The target is rubrerythrin from Nitrosopumilus sp.

Target sequence: MSESSPLNNNEYNILKALGIESEFLHDAIETYKRDAQNDNRNDLVQLWDKIKSDKQNHVSMLKDALKQMYKQA

Starting antibody Fv, numbered sequentially along each chain: VH: QVQLQESGPGLVKPSQTLSLSCTVSGGSFSIYDSLDSWIRQYPGKGLEWIGYIFLREITSYNPSLKSRITISQHTSENQFSLKLNSVTVADTAVYYCARLSLGPTPREALEIWGQGTMVTVSS VL: QSVLTQPPSASGSPGQSVTISCTGTSSDVGRGGSVSWYQHHPGKAPKLIISEDSYRPSGVPDRFSGSKSGNTASLTVSGLQAEDEAEYYCSSRGGGIYWVFGGGTKLTVL

Predicted structure:
């Protein structure tokens, strides 16, 4: 079995990570925040807001990394 | 199993826009783990990659075609599309849609292709 | 974008072996690249036969094998059968996200 190119794997890994982060932001985070709101747990609402903000930043970082890879290719 | 089917006009006049759709069926449609792609085959020649779209907004287009391509996802209709502007006879080809499902590792990713649709650009 | 070079045709008799070459650069075929092979019967969808230079997806007969040396990848079809008559394309994701394909090889089973 021959070794895969590091460049091909790096692109794949970034795309995969983008999918995972984006799916969590779309499908999960608002439900978790709503459940915390329904239980009057404002501390958990703030937790999910912070996690949402951090994951949005991760998505930006991953998109920027792809952009740089496309520029150098 | 997931199946892809191309649809669109078989004949397009020069300078017009070629518009094709790809319908995804036979499984759940997800944009979070798939690269929705277009490839074409010239008559009597090889295959040429056109581009893909991911997450509705991340696109990668063949540089030789980039200025004329738009690929879009239409998730409510389980479709994605190709528009190619300002066609000439050189754009006559069989057009395939394809989907790369991003598995846990690159080795486990699956490629699924449509059967292709012939597009002729002629006056 | 790089062009991968394949012979335009190849042939063999039933039961024999045929090897199809795919030559590119270090970034698309060599150490920096990853080669896939597709089988295409006209009128049908292309079928992935080999990925990552030598990996055979489930359902692909083991008489298809891939290898790579330097900047040349090879698809070997052993024990040729009539249904192996098809066009074969190599492709690469090379040094970027752009898939490139070889020009294709028409395999004739004599």
């Amino acid at each position: 079995m021959s070794e895969s190119s590091p460049l091909n794997n790096n692109e794949y890994n970034i795309l995969k990570a983008l999918g995972i982060e984006s799916e969590f932001l779309h499908d999960a985070i608002e439900t978790y925040k709503r459940d915390a709101q329904n239980d009057n747990r404002n501390d958990l609402v703030q937790l999910w807001d912070k996690i949402k903000s951090d994951k949005q930043n991760h998505v930006s970082m991953l998109k920027d990394a792809l952009k740089q890879m496309y520029k150098q290719a | 199993q997931v199946q892809l089917q191309e649809s669109g006009p078989g004949l397009v006049k020069p300078s017009q826009t070629l518009s094709l759709s790809c319908t995804v069926s036979g499984g759940s449609f997800s944009i979070y783990d798939s690269l929705d792609s277009w490839i074409r085959q010239y008559p009597g020649k090889g295959l040429e990659w056109i581009g893909y779209i991911f997450l509705r907004e991340i696109t990668s287009y063949n540089p030789s075609l980039k200025s004329r391509i738009t690929i879009s996802q239409h998730t409510s209709e389980n479709q994605f599309s190709l528009k190619l502007n300002s066609v000439t006879v050189a754009d006559t080809a069989v057009y395939y849609c394809a989907r790369l499902s991003l598995g846990p590792t690159p080795r486990e990713a699956l490629e699924i292709w449509g059967q292709g649709t012939m597009v002729t650009v002629s006056s | 974008q790089s062009v991968l070079t394949q012979p335009p045709s190849a042939s063999g008799s039933p039961g024999q072996s045929v090897t199809i070459s795919c030559t590119g650069t270090s970034s698309d075929v060599g150490r920096g690249g990853s080669v896939s092979w597709y089988q295409h019967h006209p009128g049908k969808a292309p079928k992935l036969i080999i990925s990552e230079d030598s990996y055979r997806p489930s359902g692909v007969p083991d008489r298809f094998s891939g290898s790579k040396s330097g900047n040349t990848a090879s698809l070997t079809v052993s024990g040729l059968q009539a249904e192996d008559e098809a066009e074969y394309y190599c492709s690469s994701r090379g040094g970027g996200i752009y898939w490139v394909f070889g020009g294709g090889t028409k395999l004739t089973v004599l």

All structures and binding effects described here are predicted by computation, not measured at the bench.

## Mutant 1: VH D33Y

With VH D33Y, predicted binding is essentially unchanged, and the starting design stays. The CDR-H1 aspartate has no lasting contact, whereas tyrosine lies across target K16, G19, I20 and E23 and hydrogen-bonds to E23. VH L102 loses its backbone hydrogen bond to target K16, which may offset the gain.

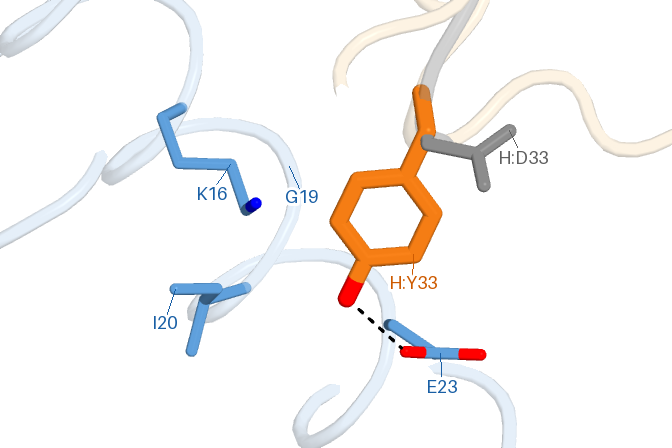
VH D33Y by target K16, G19, I20 and E23, with the old side chain gray, the new orange and the target blue. Throughout, dashed lines are the polar contacts of just the one model drawn; some don't hold up in repeat predictions, and the text doesn't count them.

## Mutant 2: VH S60H, VL G33N and G95R

The calculation disfavors combining VH S60H with VL G33N and G95R. Originally, VH S60 grazes target Y70, VL G95 grazes target L7 and A73, and VL G33 makes no steady contact. The mutant cannot be placed reliably on the target, so contacts offer no explanation.

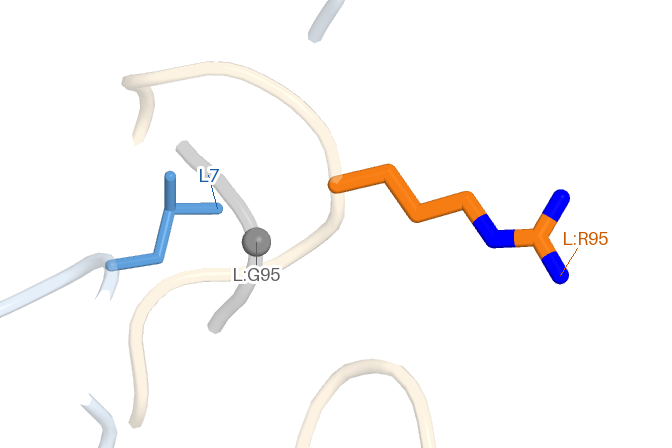
VL G95R near target L7, with the mutant overlaid on the earlier pose.

## Mutant 3: VH D33Y and R56Y, VL R93V

Together, VH D33Y, VH R56Y and VL R93V are expected to give a stronger binder, which becomes the best design so far. VH Y33 repeats its earlier contacts. In CDR-H2, an unengaged arginine gives way to VH Y56, which meets target L18, S22, V59 and K63 and hydrogen-bonds to S22 and H26. Tyrosine suits such a mixed surface, offering both a nonpolar ring and a hydroxyl.

In CDR-L3, VL V93 nestles against target L7 and N8, where arginine only brushed N8 and Y12. The gain comes despite losing the salt bridge between VH E57 and target K63. Since VH D33Y alone was neutral, the other swaps probably contribute, but their shares are unknown.

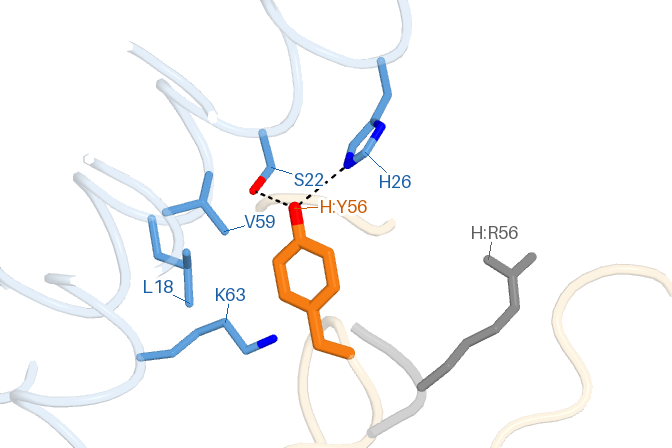
VH R56Y among target L18, S22, H26, V59 and K63, with the old binder overlaid on the new pose.

## Mutant 4: VH L102W

VH L102W is expected to weaken binding and is dropped. Both side chains at this CDR-H3 position contact target Y12, L15 and K16, but the mutant's VH Y33 loses K16, G19 and I20. The bulky indole may crowd its neighbor.

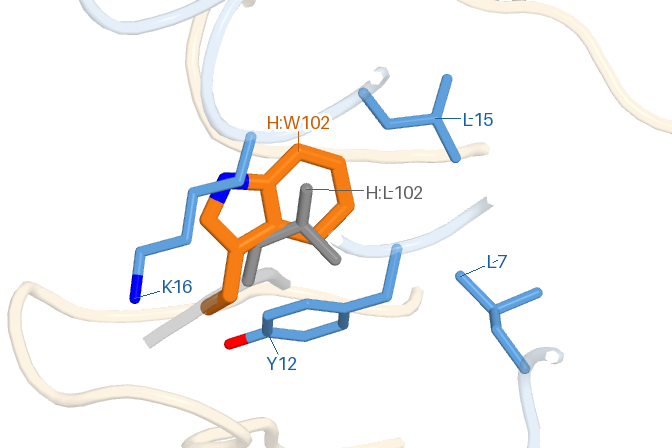
VH L102W beside target L7, Y12, L15 and K16.

## Mutant 5: VL G32S

The calculation favors VL G32S, and it joins the best design so far. Neither residue holds a steady target contact, leaving the gain unexplained. Serine might restrain CDR-L1, but that is conjecture.

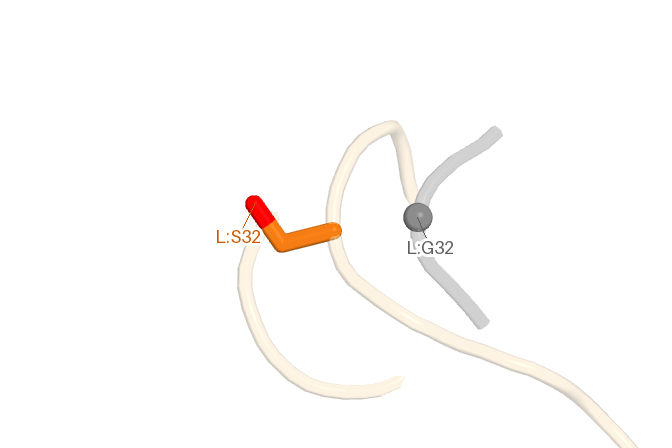
VL G32S, with no target residue close enough to draw.

## Mutant 6: VH Y32L, VL V93N and G96V

The mutant carrying VH Y32L, VL V93N and VL G96V is expected to be a much weaker binder and is discarded. VH Y32 had spanned target G19, S22, E23, H26 and D27, hydrogen-bonding to D27, which a leucine side chain cannot do. VL V93 had covered target L7 and N8, while VL G96 skimmed E11. No dependable pose emerges, and no single swap can be blamed.

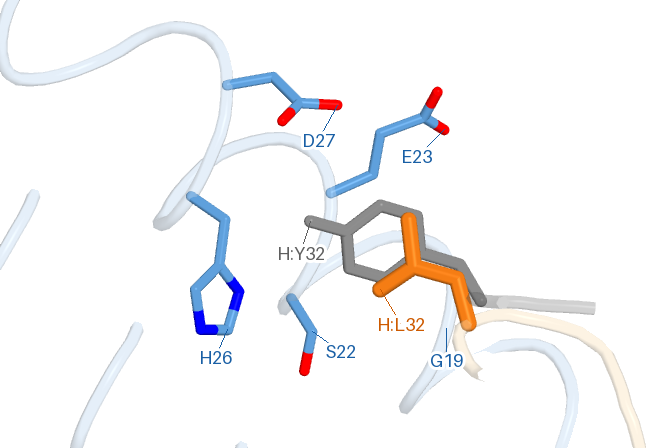
VH Y32L near target G19, S22, E23, H26 and D27.

## Mutant 7: VH S60H

Alone, VH S60H is favored by the calculation and is carried forward. Both serine and histidine rest against target Y70, and VH F54 loses target L18, so the contacts show no obvious gain. The imidazole may fit the aromatic ring better. Mutant 2 therefore perhaps suffered from its VL swaps, although its background differed.

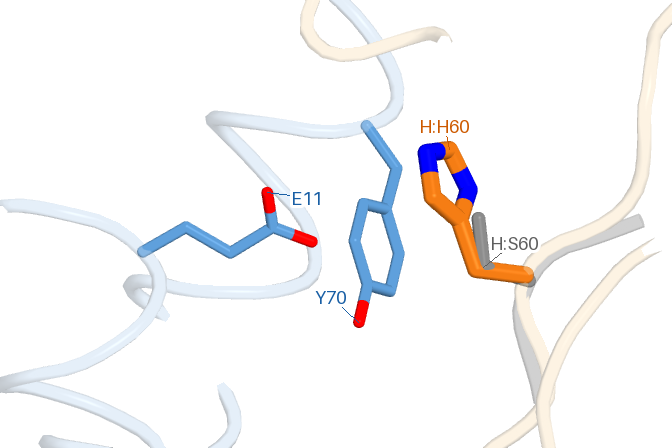
VH S60H beside target E11 and Y70.

## Mutant 8: VH Y52T

Predicted binding falls sharply with VH Y52T, so tyrosine stays. It reaches from CDR-H2 to hydrogen-bond with target E11 and Y70, whereas threonine makes no lasting contact. Threonine also has a hydroxyl, but is presumably too short to bridge them.

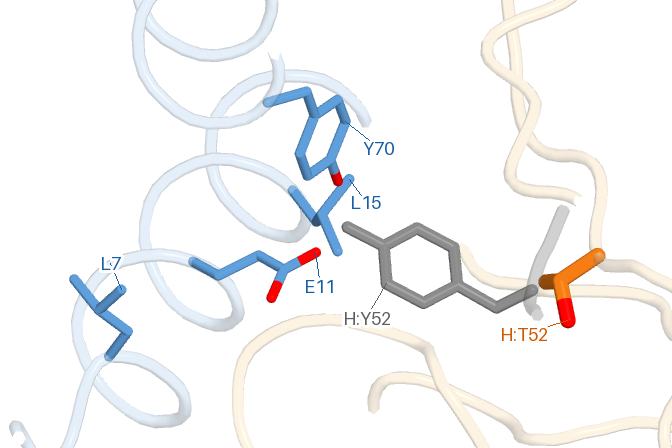
VH Y52T near target L7, E11, L15 and Y70.

## Mutant 9: VL I97T

VL I97T makes little difference to the calculation and is not adopted. Isoleucine contacts the target's terminal A73, while threonine contacts M69 and Y70. This CDR-L3 position appears to tolerate a smaller, more polar residue.

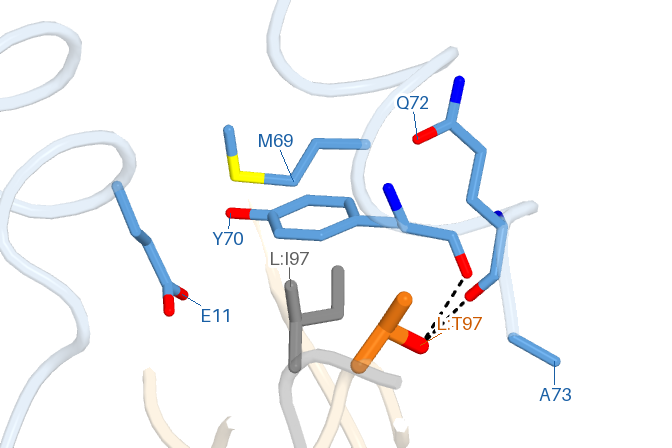
VL I97T near target E11, M69, Y70, Q72 and A73.

## Mutant 10: VH P106N, VL G33N and G95R

A weaker binder is expected from VH P106N with VL G33N and G95R, and none is kept. VH P106 fits against target N9 and Y12 and forms a backbone hydrogen bond with S5; asparagine merely grazes Y12 and N13. VL N33 only brushes target N8, and VL R95 finds no steady partner. Losing proline may loosen CDR-H3, but the same VL pair appears in disfavored mutant 2 and could also be responsible.

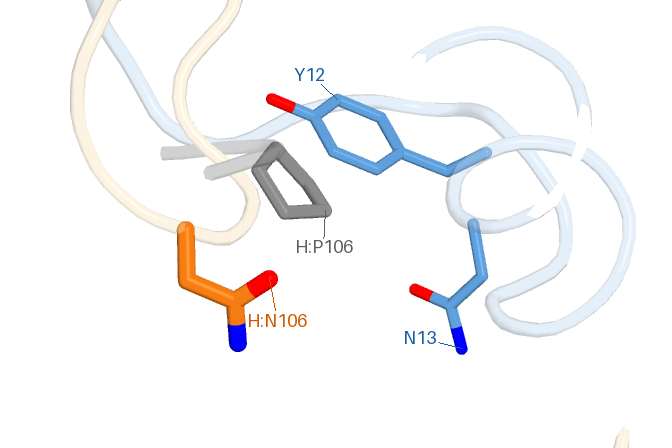
VH P106N near target Y12 and N13, with the old binder overlaid on the new pose.

## Mutant 11: VH S101F

The calculation is largely indifferent to VH S101F, and serine stays. Either residue makes only glancing contact with target Y12, suggesting that the added ring finds little surface to cover.

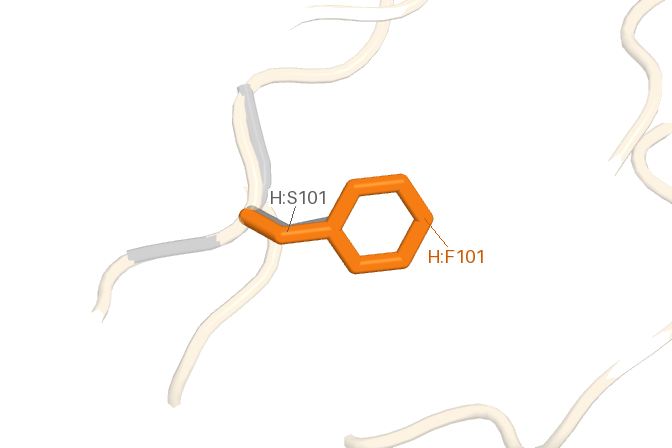
VH S101F, with no target residue near enough to show.

## Mutant 12: VL W99V

VL W99V is disfavored by the calculation and set aside. The CDR-L3 tryptophan lies against target P6 and L7, but valine holds neither. The pose shifts, and VH L100 loses target S5 and P6. The broad ring probably helps seat the target's N-terminal segment.

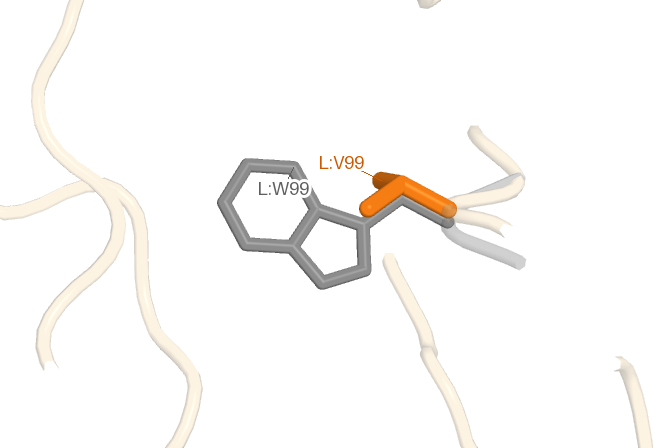
VL W99V, with the old binder overlaid on the new pose and no target residue in drawing range.

## Mutant 13: VH G103K

VH G103K is expected to bind far more weakly, so glycine remains. Its backbone hydrogen bond to target Y12 disappears, and lysine provides no steady replacement. VH L100 and P106 also lose their links to target S5. CDR-H3 may need glycine's small size or backbone freedom here.

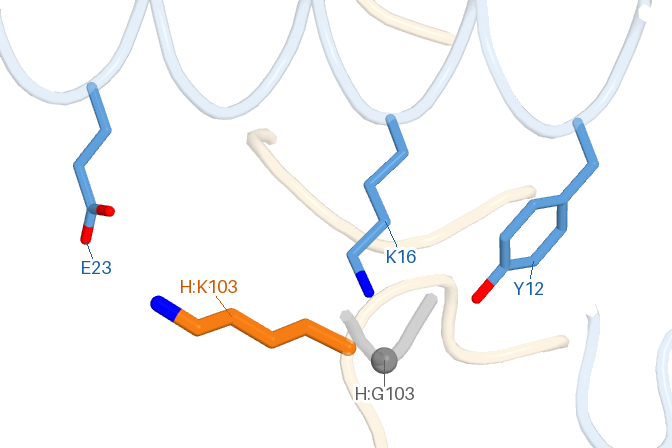
VH G103K near target Y12, K16 and E23.

## Mutant 14: VH L100F and S101G, VL V93I

Combining VH L100F, VH S101G and VL V93I is strongly disfavored by the calculation, and all are dropped. VH L100 contacts target S5, P6, L7 and Y12, but phenylalanine retains only P6. VL I93 keeps target L7 and loses N8, while VH G101 still skims Y12. The larger side chains may fit poorly, or glycine may slacken the loop; these effects cannot be separated.

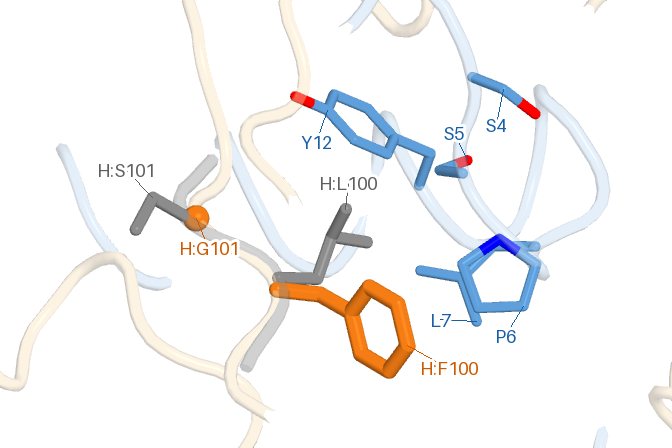
VH L100F and S101G beside target S4, S5, P6, L7 and Y12.

## Mutant 15: VH I58A and P104E, VL E52Y

With VH I58A, VH P104E and VL E52Y, the expected binder is much weaker and is not retained. VH I58 covers target L66 and Y70, whereas alanine scarcely reaches L66. VH E104, like the proline, makes only fleeting contact around target K16, and VL Y52 loses a faint contact with target N9. The pose moves, possibly through lost hydrophobic packing or an altered CDR-H3 shape.

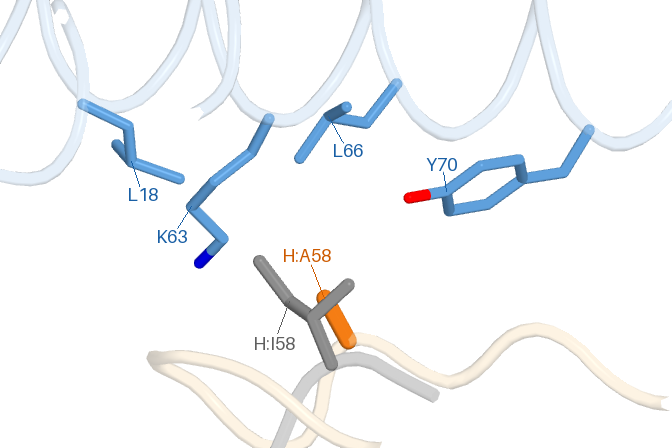
VH I58A near target L18, K63, L66 and Y70.

## Mutant 16: VH A109G and L110S, VL Y98F

VH A109G, VH L110S and VL Y98F jointly lower predicted affinity and are left behind. VH G109 keeps the backbone hydrogen bond to target S4 but lacks alanine's contacts with S5 and Y12. VH S110 meets target M1 instead of E3, and VL F98 loses target A73. Each swap removes atoms, so thinner packing is a plausible shared cause.

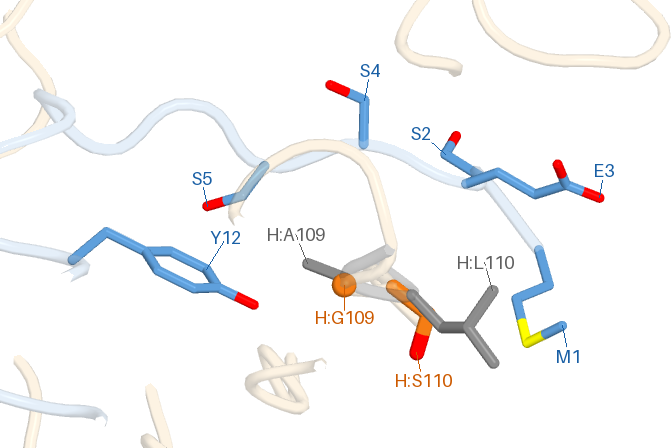
VH A109G and L110S by target M1, S2, E3, S4, S5 and Y12.

## Mutant 17: VH L102V

The calculation strongly disfavors VH L102V, leaving the best design so far intact. Valine still touches target Y12 and L15 but loses both the packing and the backbone hydrogen bond at K16. With tryptophan also disfavored, the site seems to suit leucine's intermediate size.

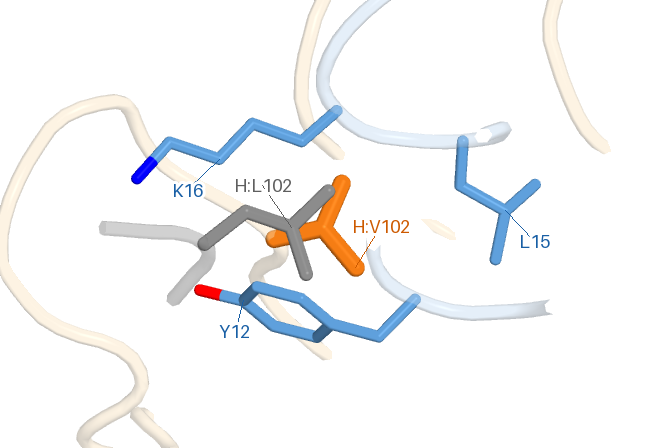
VH L102V beside target Y12, L15 and K16.

## What the target asks of a binder

The best design overall is mutant 7, carrying VH D33Y, R56Y and S60H with VL G32S and R93V. It is expected to be a much stronger binder than the start, with a moderately confident modelled interface.

Final sequence: VH: QVQLQESGPGLVKPSQTLSLSCTVSGGSFSIYYSLDSWIRQYPGKGLEWIGYIFLYEITHYNPSLKSRITISQHTSENQFSLKLNSVTVADTAVYYCARLSLGPTPREALEIWGQGTMVTVSS VL: QSVLTQPPSASGSPGQSVTISCTGTSSDVGRSGSVSWYQHHPGKAPKLIISEDSYRPSGVPDRFSGSKSGNTASLTVSGLQAEDEAEYYCSSVGGGIYWVFGGGTKLTVL

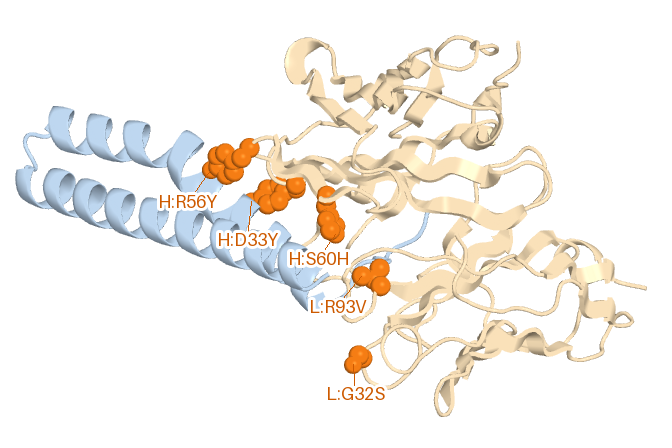
The final complex, with the target pale blue, the binder pale orange and changed side chains as orange spheres.

The predictions favor a binder whose tyrosines combine packing with hydrogen bonds along the target's helices. VH Y52 bridges target E11 and Y70, while VH Y32, Y33 and Y56 cover the face from K16 to D27, though none of these three is shown to help on its own. Beside target Y70, histidine is preferred to serine at VH 60, with hydrophobic VH I58 nearby.

Around target Y12, L15 and K16, the calculation favors leucine at VH 102 and glycine at VH 103. The target's N-terminal segment is held by CDR-H3 backbone hydrogen bonds and nonpolar side chains, most clearly VL W99 and probably also VH L100, P106 and A109 and VL V93. Serine is favored at VL 32 without direct contact, while VH 101 and VL 97 allow some variation.

The predictions argue against shortening VH Y52 or VL W99, resizing VH L102, placing lysine at VH 103, and other changes that detach CDR-H3 from target S5 and Y12.